# Reading an Antibody Interface on a DUF86 Protein

Our target is a DUF86 domain-containing protein from Sphingomonas oligophenolica, possibly just one domain of it. The site is a largely helical surface with adjoining loops, mixing charged side chains with hydrophobic patches.

Target sequence: MSSRRVADRLTDVIDNIDAIARYIGTSTFEDYAADRLRKDATERCLERIIEAVVKIGNEQMSVVDPAFPVERARGLGNMLRHAYEEIDEGLIYNVVVDELPRLRAACAAALAS

The binder is an antibody Fv, which starts as: VH: EVQLVESGGGLVQPGKSLKLSCEASGFYFKYADMHWVRQAPGRGLESVAYINSDGSDIKYADAVKGRFTVSRDNAKNLLFLQMNILKSEDTAMYYCARGTSELAYWGQGTMVTVSS VL: DIQMTQSPSSLPASLGDRVTINCQASQDIYHHVNWYQQKPGKAPKLLIYYTAALQDGVPSRFSGSGSGRDSSFTISSLESEDIGSYYCQQSKTRPGTFGPGTKLEIK

The two are predicted to dock like this:
């Protein structure tokens, strides 16, 4: 069973993934790229997701999902915090599509155990 | 709409080479991890190769190591599979697929037949 | 490579049946198992990922479970459109490896 603090962090991850899903809805990448409000909201939620994962830490994240790339997530978080003018909306959109659903499933499974 | 279109299949003699292509559209190809998966006629699915978004991480199935090379051209949205020293057991439908782990997007495949 | 086995290899079933397909890995894969459906002449279609998560657009009669080395896939009430072949895949390591498949047929 996860500790209460880890469980709170996992819940934060799920909540922010679900918020991103609502913000993007059925929009295409082109629709996403053209909508500054949607991009800003998505990036903010992604930053919160990454911060939660980093605070859970490598040891506990390997229990949650042994294959999760914590160091790639840390690098993305650093870009979001410190290099926001260089944020590539294509990278963000692909992370949302290709990685967040599996991360959500991993967090949900960890909370259920 | 995500689309993956394979090409370059055909009939080839054992010991020869063939290069497959997969053209991607409807997503940012340069940020996506890509796979080649094959299926011999009447048989199951077999992973062939994996390449991450920038080409820095490449993995092969044991059966093709040393003979096949996966590569990508992110400027042209193309994934490639160079197949050398082809054997009859390489006869299969070759699919290109997108995903970091689970493969949610697939092409329709290109058929490779290795026969004398 | 992690080897995957799958049982049964062929599964005759009647409409409305509860159908279960089992998959076993040669080592612990935790929850890193995905399930695919393939209809004749078509590319595979992802149904289940990370053991139990439904891919968007997949009906709720499909489900998955398991952990460690053992996973299972269930159709709660078989429909005629569910005929085809089913594959498990481990995705703990790369390249992911597939099970040999199960051919689901109406008897």
């Amino acid at each position: 069973m996860s500790s209460r603090r880890v469980a709170d962090r996992l819940t934060d991850v799920i909540d922010n993934i679900d918020a991103i899903a609502r913000y993007i809805g059925t929009s295409t990448f082109e629709d996403y790229a053209a909508d500054r409000l949607r991009k800003d909201a998505t990036e903010r939620c992604l930053e919160r997701i990454i911060e939660a994962v980093v605070k859970i830490g490598n040891e506990q994240m390997s229990v949650v999902d042994p294959a999760f790339p914590v160091e790639r997530a840390r690098g993305l978080g650093n870009m979001l915090r410190h290099a926001y003018e260089e944020i590539d909306e294509g990278l963000i959109y692909n992370v949302v599509v290709d990685e967040l659903p599996r991360l959500r499933a991993a967090c949900a499974a960890a909370l259920a155990s | 709409e995500v689309q993956l279109v394979e090409s370059g299949g055909g009939l080839v003699q054992p010991g020869k080479s063939l290069k497959l292509s997969c053209e991607a559209s409807g997503f940012y190809f340069k940020y996506a991890d890509m796979h080649w998966v094959r299926q011999a006629p009447g048989r199951g699915l077999e992973s062939v190769a994996y390449i991450n978004s920038d080409g820095s991480d490449i993995k092969y199935a044991d059966a093709v190591k040393g003979r096949f090379t996966v590569s990508r051209d992110n400027a042209k949205n193309l994934l490639f599979l160079q197949m050398n020293i082809l054997k009859s057991e390489d006869t299969a439908m070759y699919y290109c697929a997108r995903g970091t782990s689970e493969l949610a997007y697939w092409g329709q495949g290109t058929m490779v037949t290795v026969s004398s | 490579d992690i080897q995957m086995t799958q049982s049964p290899s062929s599964l005759p079933a009647s409409l409305g049946d509860r159908v279960t397909i089992n998959c076993q890995a040669s080592q612990d894969i935790y929850h890193h198992v995905n399930w695919y459906q393939q209809k004749p002449g078509k590319a595979p279609k992802l149904l289940i990922y990370y053991t139990a998560a439904l891919q968007d657009g997949v009906p709720s009669r499909f489900s998955g479970s398991g952990s460690g080395r053992d996973s299972s896939f269930t159709i709660s009430s078989l429909e005629s459109e569910d005929i085809g072949s089913y594959y498990c895949q481990q995705s703990k390591t790369r390249p992911g490896t597939f099970g040999p498949g199960t051919k689901l047929e109406i008897k």

Binder residues carry H: or L: for the heavy or light chain, and unprefixed residues are the target's. Numbering is sequential along each chain, not by an antibody convention. Every structure and outcome here comes from computation, not experiment.

At the outset, CDR-H1 lies against Phe29 and the stretch from Asp88 to Asn94. CDR-H3 meets Val97, Asp98 and Arg102, while the light chain covers Val64 to Pro66 and Pro101 to Ala106. We compare each step with the current lead, initially this starting design.

## 1. H:Arg98

We begin with glycine in place of H:Arg98, and the calculation strongly disfavors it. This CDR-H3 arginine forms a salt bridge with the target's Asp98. Glycine offers no charge and loosens the backbone, and the antibody can no longer be placed reliably. The charge pair probably serves as an anchor.

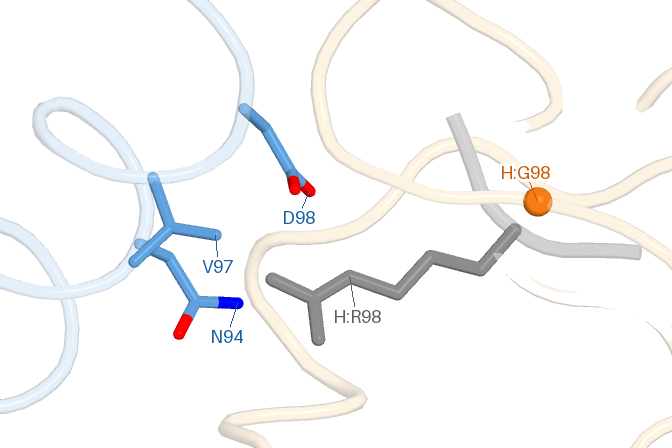
Glycine in place of H:Arg98, overlaid on the earlier pose near Asn94, Val97 and Asp98, with the old side chain gray, the new residue orange and the target blue. These views use one predicted model apiece and draw its polar contacts as dashes; a bond that most other predictions lack is treated as absent in the text.

## 2. L:Tyr49

Tryptophan in place of L:Tyr49 is heavily disfavored. The framework tyrosine rests against Pro101 and Arg102, whereas the variant has no dependable binding geometry. Both residues are aromatic, so the larger indole may simply not fit.

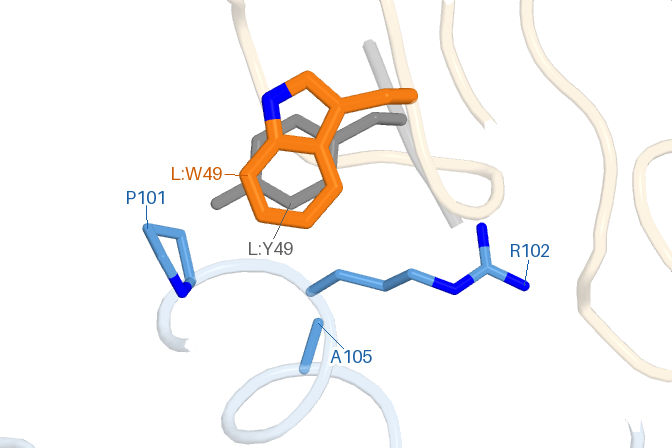
Tryptophan in place of L:Tyr49, with Pro101, Arg102 and Ala105.

## 3. H:Glu102

Next comes proline in place of H:Glu102, which the calculation disfavors by a wide margin. The glutamate lies along Arg102 and pairs with its charge; with proline, the docking becomes uncertain. Proline both removes the charge and constrains the CDR-H3 backbone, and we cannot separate those effects.

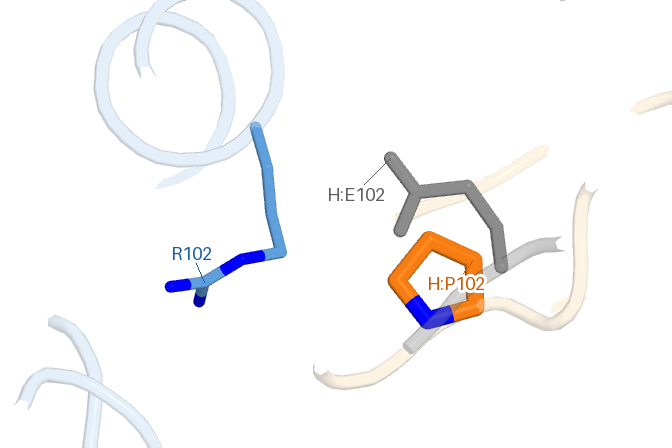
Proline in place of H:Glu102, beside the target's Arg102.

## 4. H:Tyr31 and H:Ala32

Phenylalanine in place of H:Tyr31, with isoleucine in place of H:Ala32, is strongly disfavored. In CDR-H1, the tyrosine hydrogen-bonds to Asp88 and covers Gly90, Leu91 and Asn94, while the alanine only grazes Asn94 and Asp98. No trustworthy complex emerges. The missing hydroxyl, the added bulk or both could be responsible.

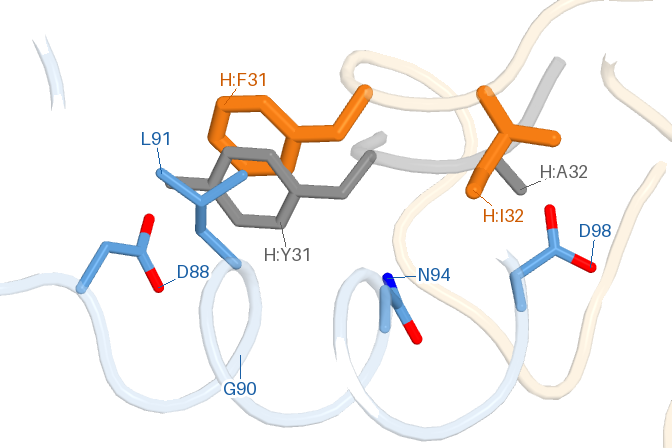
Phenylalanine in place of H:Tyr31 and isoleucine in place of H:Ala32, with Asp88, Gly90, Leu91, Asn94 and Asp98.

## 5. H:Thr100

Serine in place of H:Thr100 is favored by the calculation and becomes the current lead. The CDR-H3 threonine merely brushes Asp98, Glu99 and Arg102, but serine hydrogen-bonds to the last two. Dropping a methyl group plausibly lets the hydroxyl settle among these charges. L:Tyr49 gives up its packing on Arg102.

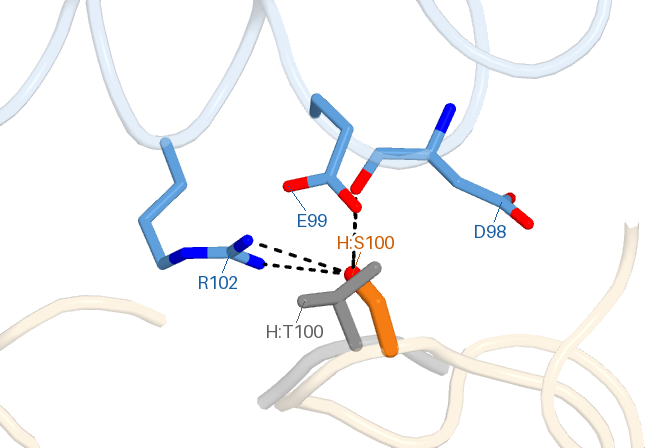
Serine in place of H:Thr100, with Asp98, Glu99 and Arg102.

## 6. H:Ser101

One residue along, the calculation disfavors tyrosine in place of H:Ser101. Tyrosine keeps the serine's contact with Arg102 and reaches Ala67, hydrogen-bonding to its backbone. H:Tyr105 also gains packing on Val97. However, H:Ser100 and H:Glu102 lose their polar links to Arg102, and L:His32 loses its bond to Asp65. The ring seems to disturb more than it adds.

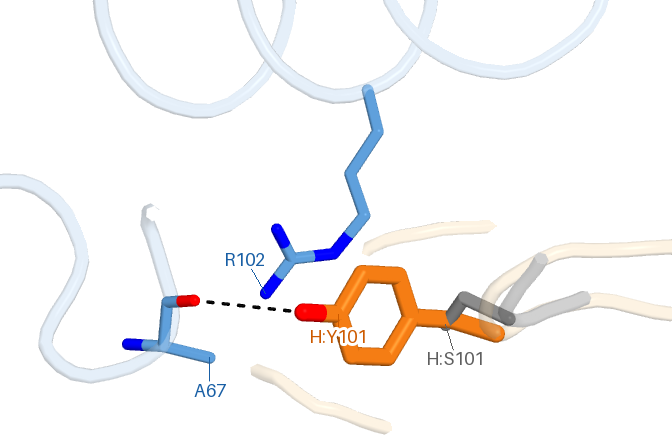
Tyrosine in place of H:Ser101, with Ala67 and Arg102.

## 7. H:Ala32 and L:Ala53

This step puts serine in place of H:Ala32 and tyrosine in place of L:Ala53, and the pair is sharply disfavored. The alanines lie at the fringes of Asn94 and Ala105, respectively. The variant's placement is too uncertain for us to read contacts or blame either mutation, but a light touch need not mean spare room.

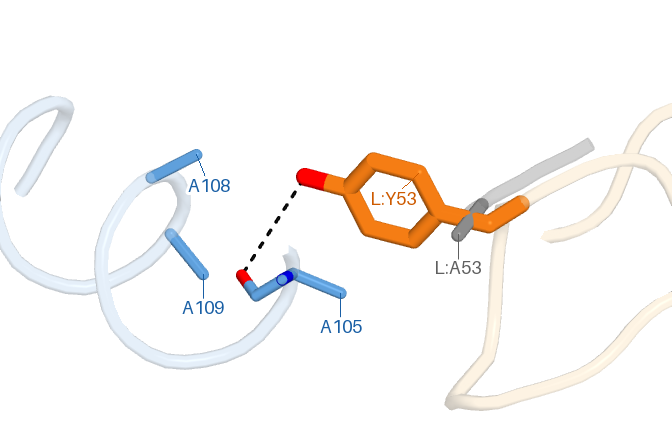
Tyrosine in place of L:Ala53, with Ala105, Ala108 and Ala109.

## 8. H:Phe27 and H:Tyr28

The calculation strongly disfavors glycine in place of H:Phe27 combined with histidine in place of H:Tyr28. Histidine still lies on Phe29 and Gly90, and position 27 only trades a faint contact with Phe29 for one with Asn94. The contacts explain little here; perhaps the phenylalanine supports the shape of CDR-H1.

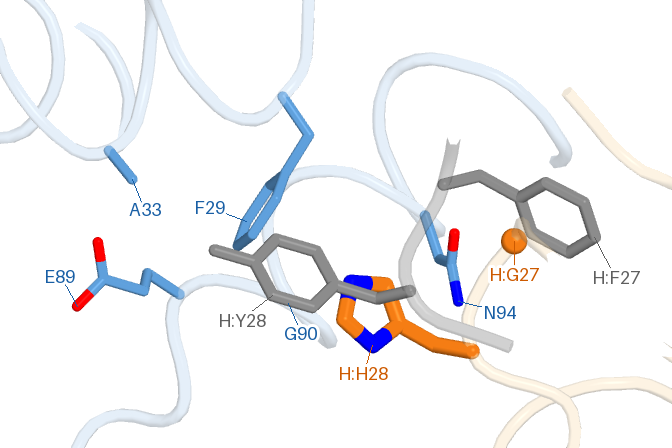
Glycine in place of H:Phe27 and histidine in place of H:Tyr28, with Phe29, Gly90 and Asn94.

## 9. H:Tyr28

Proline in place of H:Tyr28 is favored, and we carry it forward alongside H:Ser100. Proline retains the packing on Phe29 and Gly90 and adds Tyr93. Elsewhere, H:Tyr105 meets Val97 and L:Tyr49 returns to Arg102. A compact, nonpolar ring appears to suit this aromatic patch, and it may also steady the loop.

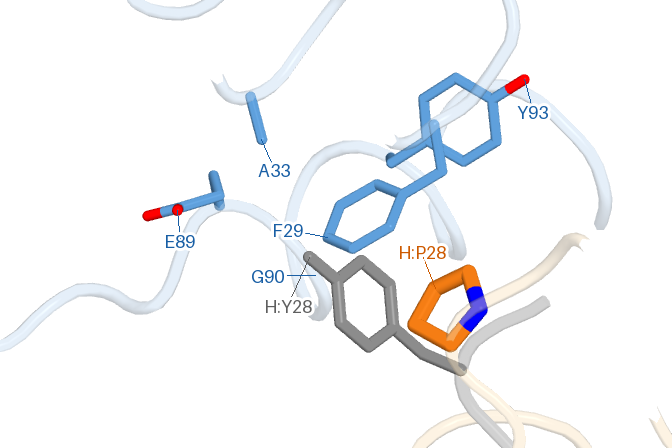
Proline in place of H:Tyr28, with Phe29, Gly90 and Tyr93.

## 10. H:Gly99

With histidine in place of H:Gly99, the design is heavily disfavored. Neither residue does more than skim Asp98, but neighboring H:Ser100 rearranges. It leaves Glu99, Arg102 and the Asp98 backbone for the Asp98 side chain and the Val97 backbone. Glycine probably allows a CDR-H3 conformation that histidine cannot match.

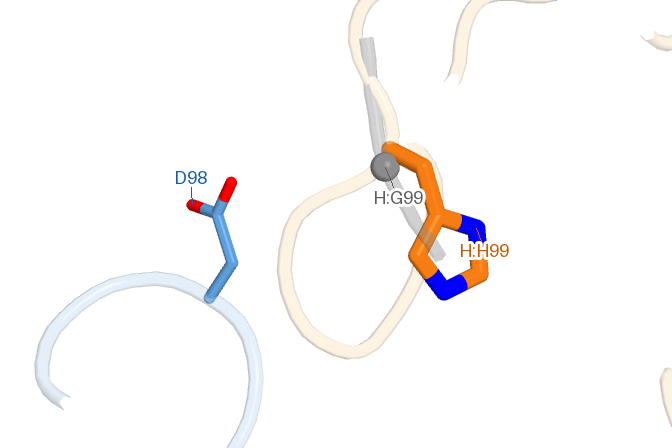
Histidine in place of H:Gly99, near Asp98.

## 11. H:Tyr31 and H:Tyr105

Leucine in place of H:Tyr31, together with tryptophan in place of H:Tyr105, is strongly disfavored by the calculation. Leucine keeps the contacts with Gly90, Leu91 and Asn94 but loses Asp88 altogether. Tryptophan sits on Val97 just as tyrosine does. Asp88 is the visible loss, although the larger ring at H:105 may also contribute.

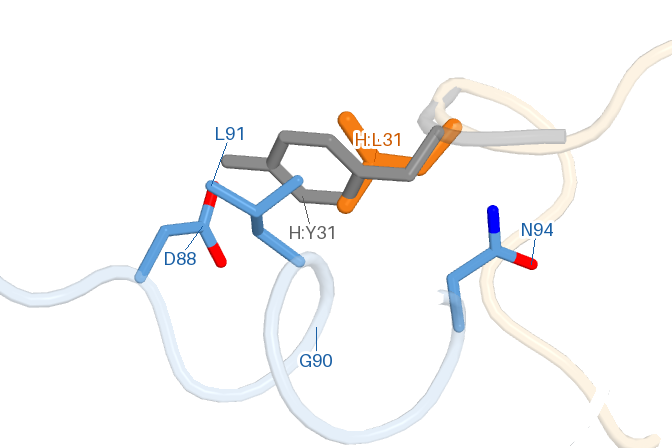
Leucine in place of H:Tyr31, with Asp88, Gly90, Leu91 and Asn94.

## 12. H:Ser100

The calculation sharply disfavors leucine in place of H:Ser100. Hydrogen bonds to Glu99, Arg102 and the Asp98 backbone give way to simple packing on Glu99. H:Ser101, H:Glu102 and L:Tyr49 also lose their interactions with Arg102. Taken with threonine, this suggests that the charged surroundings suit a very small polar residue.

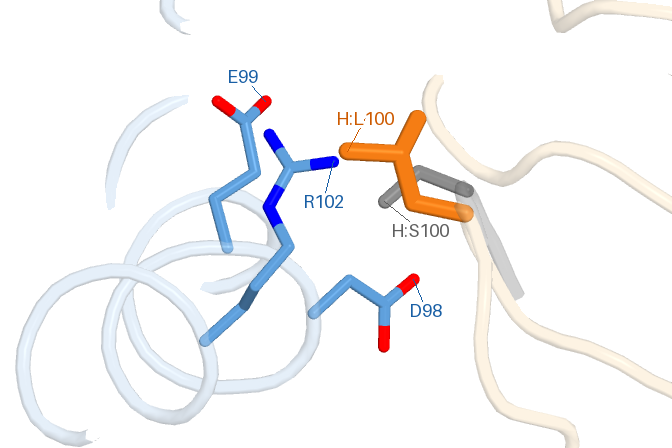
Leucine in place of H:Ser100, with Asp98, Glu99 and Arg102.

## 13. L:His31 and L:His32

In CDR-L1, arginine in place of L:His31 and tyrosine in place of L:His32 are favored together, and both join the current lead. Arginine reaches Ala109, where histidine has no stable contact. Tyrosine preserves the hydrogen bond to Asp65, lies against Ala67 and bonds to its backbone. L:Tyr50 gains a bond to the Val64 backbone.

There are costs: H:Ser100 loses its bond to Glu99, H:Ser101 its packing on Arg102, and H:Glu102 its salt bridge. The broader light-chain contact apparently outweighs them, though we cannot divide the credit between the mutations.

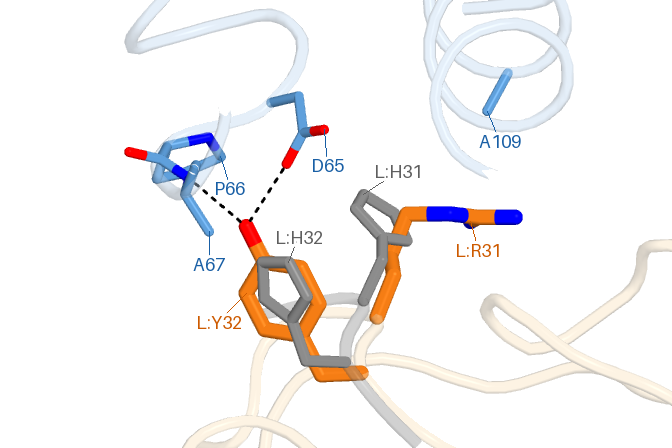
Arginine in place of L:His31 and tyrosine in place of L:His32, with Asp65, Pro66, Ala67 and Ala109.

## 14. L:Tyr32

Phenylalanine in place of L:Tyr32 is strongly disfavored. The ring still packs, now on Pro66 as well as Ala67, but the hydrogen bonds to Asp65 and the Ala67 backbone vanish. L:Tyr30 also loses its bond to the Val64 backbone. Only a hydroxyl has been removed, so this target loop appears to need a polar partner.

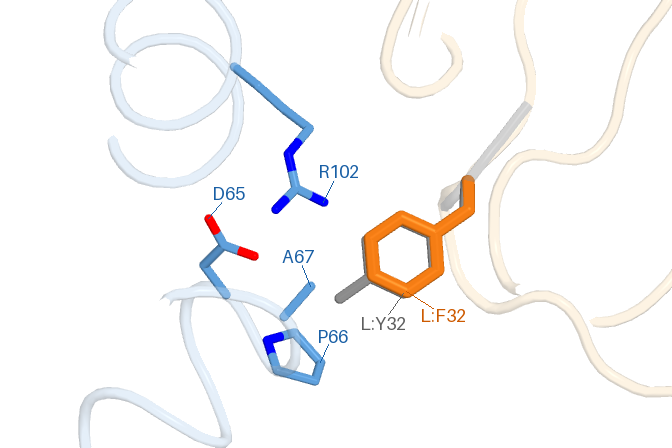
Phenylalanine in place of L:Tyr32, with Asp65, Pro66 and Ala67.

## 15. H:Ala32

Arginine in place of H:Ala32 is disfavored by a large margin. Where alanine hardly reaches, arginine hydrogen-bonds to Asn94 and forms a salt bridge with Asp98. Yet H:Ser100 loses the Asp98 backbone, H:Tyr105 leaves Val97, and L:Tyr50 loses its bond to Val64. Making room for the long side chain probably shifts the rest of the interface.

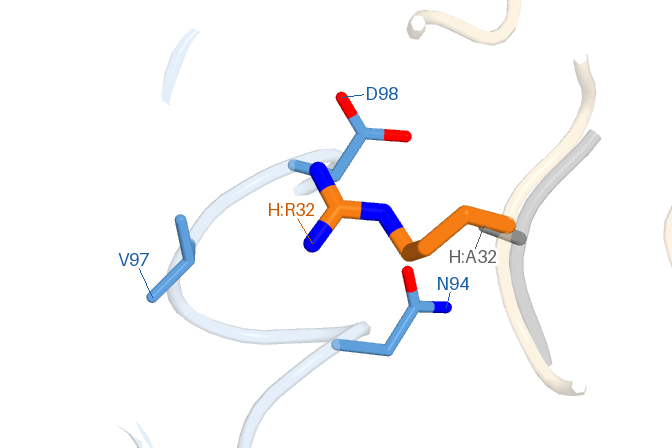
Arginine in place of H:Ala32, with Asn94, Val97 and Asp98.

## 16. H:Tyr31

The calculation disfavors lysine in place of H:Tyr31. Lysine makes a salt bridge with Asp88 and keeps the contacts with Gly90, Leu91 and Asn94, while H:Pro28 gains contacts with Asn94. The tyrosine's hydrogen bond and packing on Asp88 are gone, however. A flexible charged chain may be a poor substitute for a rigid ring that does both jobs.

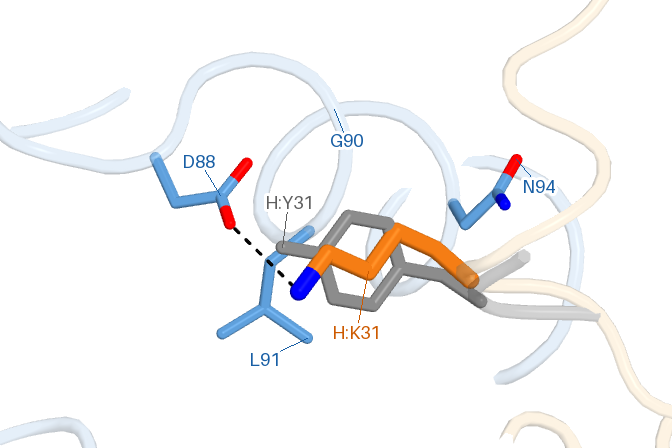
Lysine in place of H:Tyr31, with Asp88, Gly90, Leu91 and Asn94.

## 17. H:Pro28 and H:Ser101

Glutamine in place of H:Pro28, paired with aspartate in place of H:Ser101, is disfavored. Aspartate turns a marginal contact with Arg102 into a salt bridge, while glutamine holds Phe29 and Gly90 but loses Tyr93. The backbone-mediated bonds from H:Tyr31 to Asn94 and from H:Ser100 to Asp98 also disappear. Either mutation could be behind the net loss.

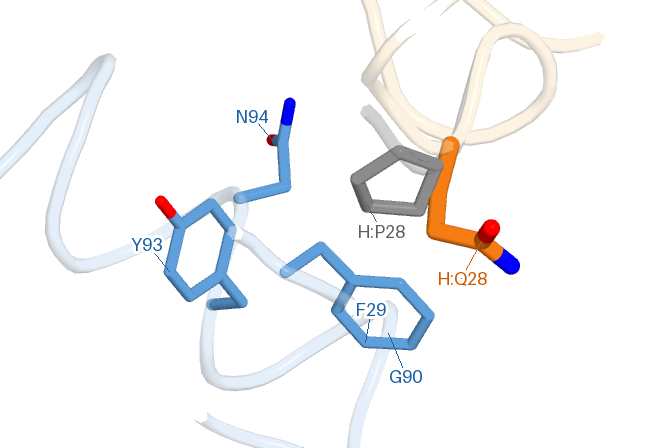
Glutamine in place of H:Pro28, with Phe29, Gly90, Tyr93 and Asn94.

## 18. H:Gly26

Histidine in place of H:Gly26 is essentially neutral in the calculation, so the current lead stays. Glycine sits at the edge of Phe29 and Glu30, and histidine adds a hydrogen bond to Glu30. At this rim of CDR-H1, such a bond may be worth little more than the bonds to water it replaces.

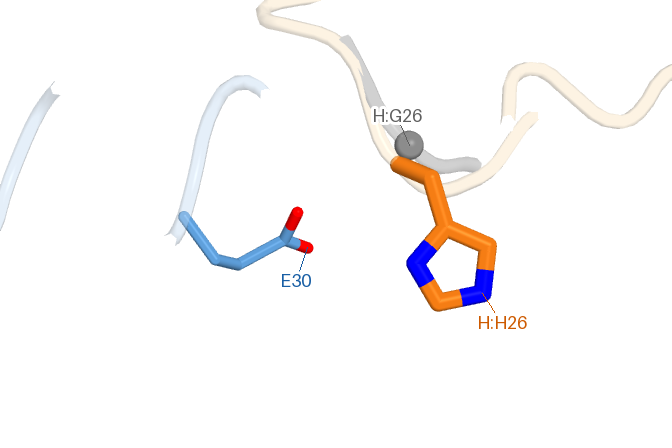
Histidine in place of H:Gly26, beside Glu30.

## What this target wants from a binder

The best design overall is the one from step 13, carrying H:Pro28, H:Ser100, L:Arg31 and L:Tyr32. It is strongly favored over the start, and its interface is predicted with confidence.

Final sequence: VH: EVQLVESGGGLVQPGKSLKLSCEASGFPFKYADMHWVRQAPGRGLESVAYINSDGSDIKYADAVKGRFTVSRDNAKNLLFLQMNILKSEDTAMYYCARGSSELAYWGQGTMVTVSS VL: DIQMTQSPSSLPASLGDRVTINCQASQDIYRYVNWYQQKPGKAPKLLIYYTAALQDGVPSRFSGSGSGRDSSFTISSLESEDIGSYYCQQSKTRPGTFGPGTKLEIK

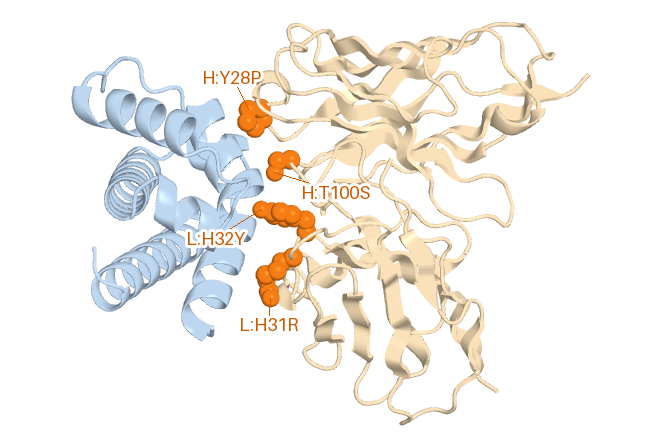
The whole final complex, with the target pale blue, the binder pale orange and the side chains that differ from the start as orange spheres.

On the heavy chain, the predictions favor a compact proline at H:28 against Phe29, Gly90 and Tyr93. They favor tyrosine at H:31, whose ring covers Gly90, Leu91 and Asn94 while its hydroxyl reaches Asp88. Asp98 is best served by a positive charge at H:98 and a small serine at H:100 bonding to its backbone, with H:Tyr105 resting on Val97 nearby.

On the light chain, they favor tyrosines that both pack and hydrogen-bond. L:Tyr32 engages Asp65 and Ala67, L:Tyr30 covers Pro66 and bonds to the Val63 and Val64 backbone, and L:Tyr50 links Val64 with Arg102, Ala105 and Ala106. L:Tyr49 on Pro101 and L:Arg31 on Ala109 complete the surface.

The predictions argue against extra bulk at H:32, H:99, H:100, H:101 and L:49, against proline at H:102, and against removing the charge of H:Arg98 or the hydroxyl of L:Tyr32. Above all, they favor a new salt bridge or hydrogen bond only when the interface as a whole gains, so look at what each mutation costs its neighbors.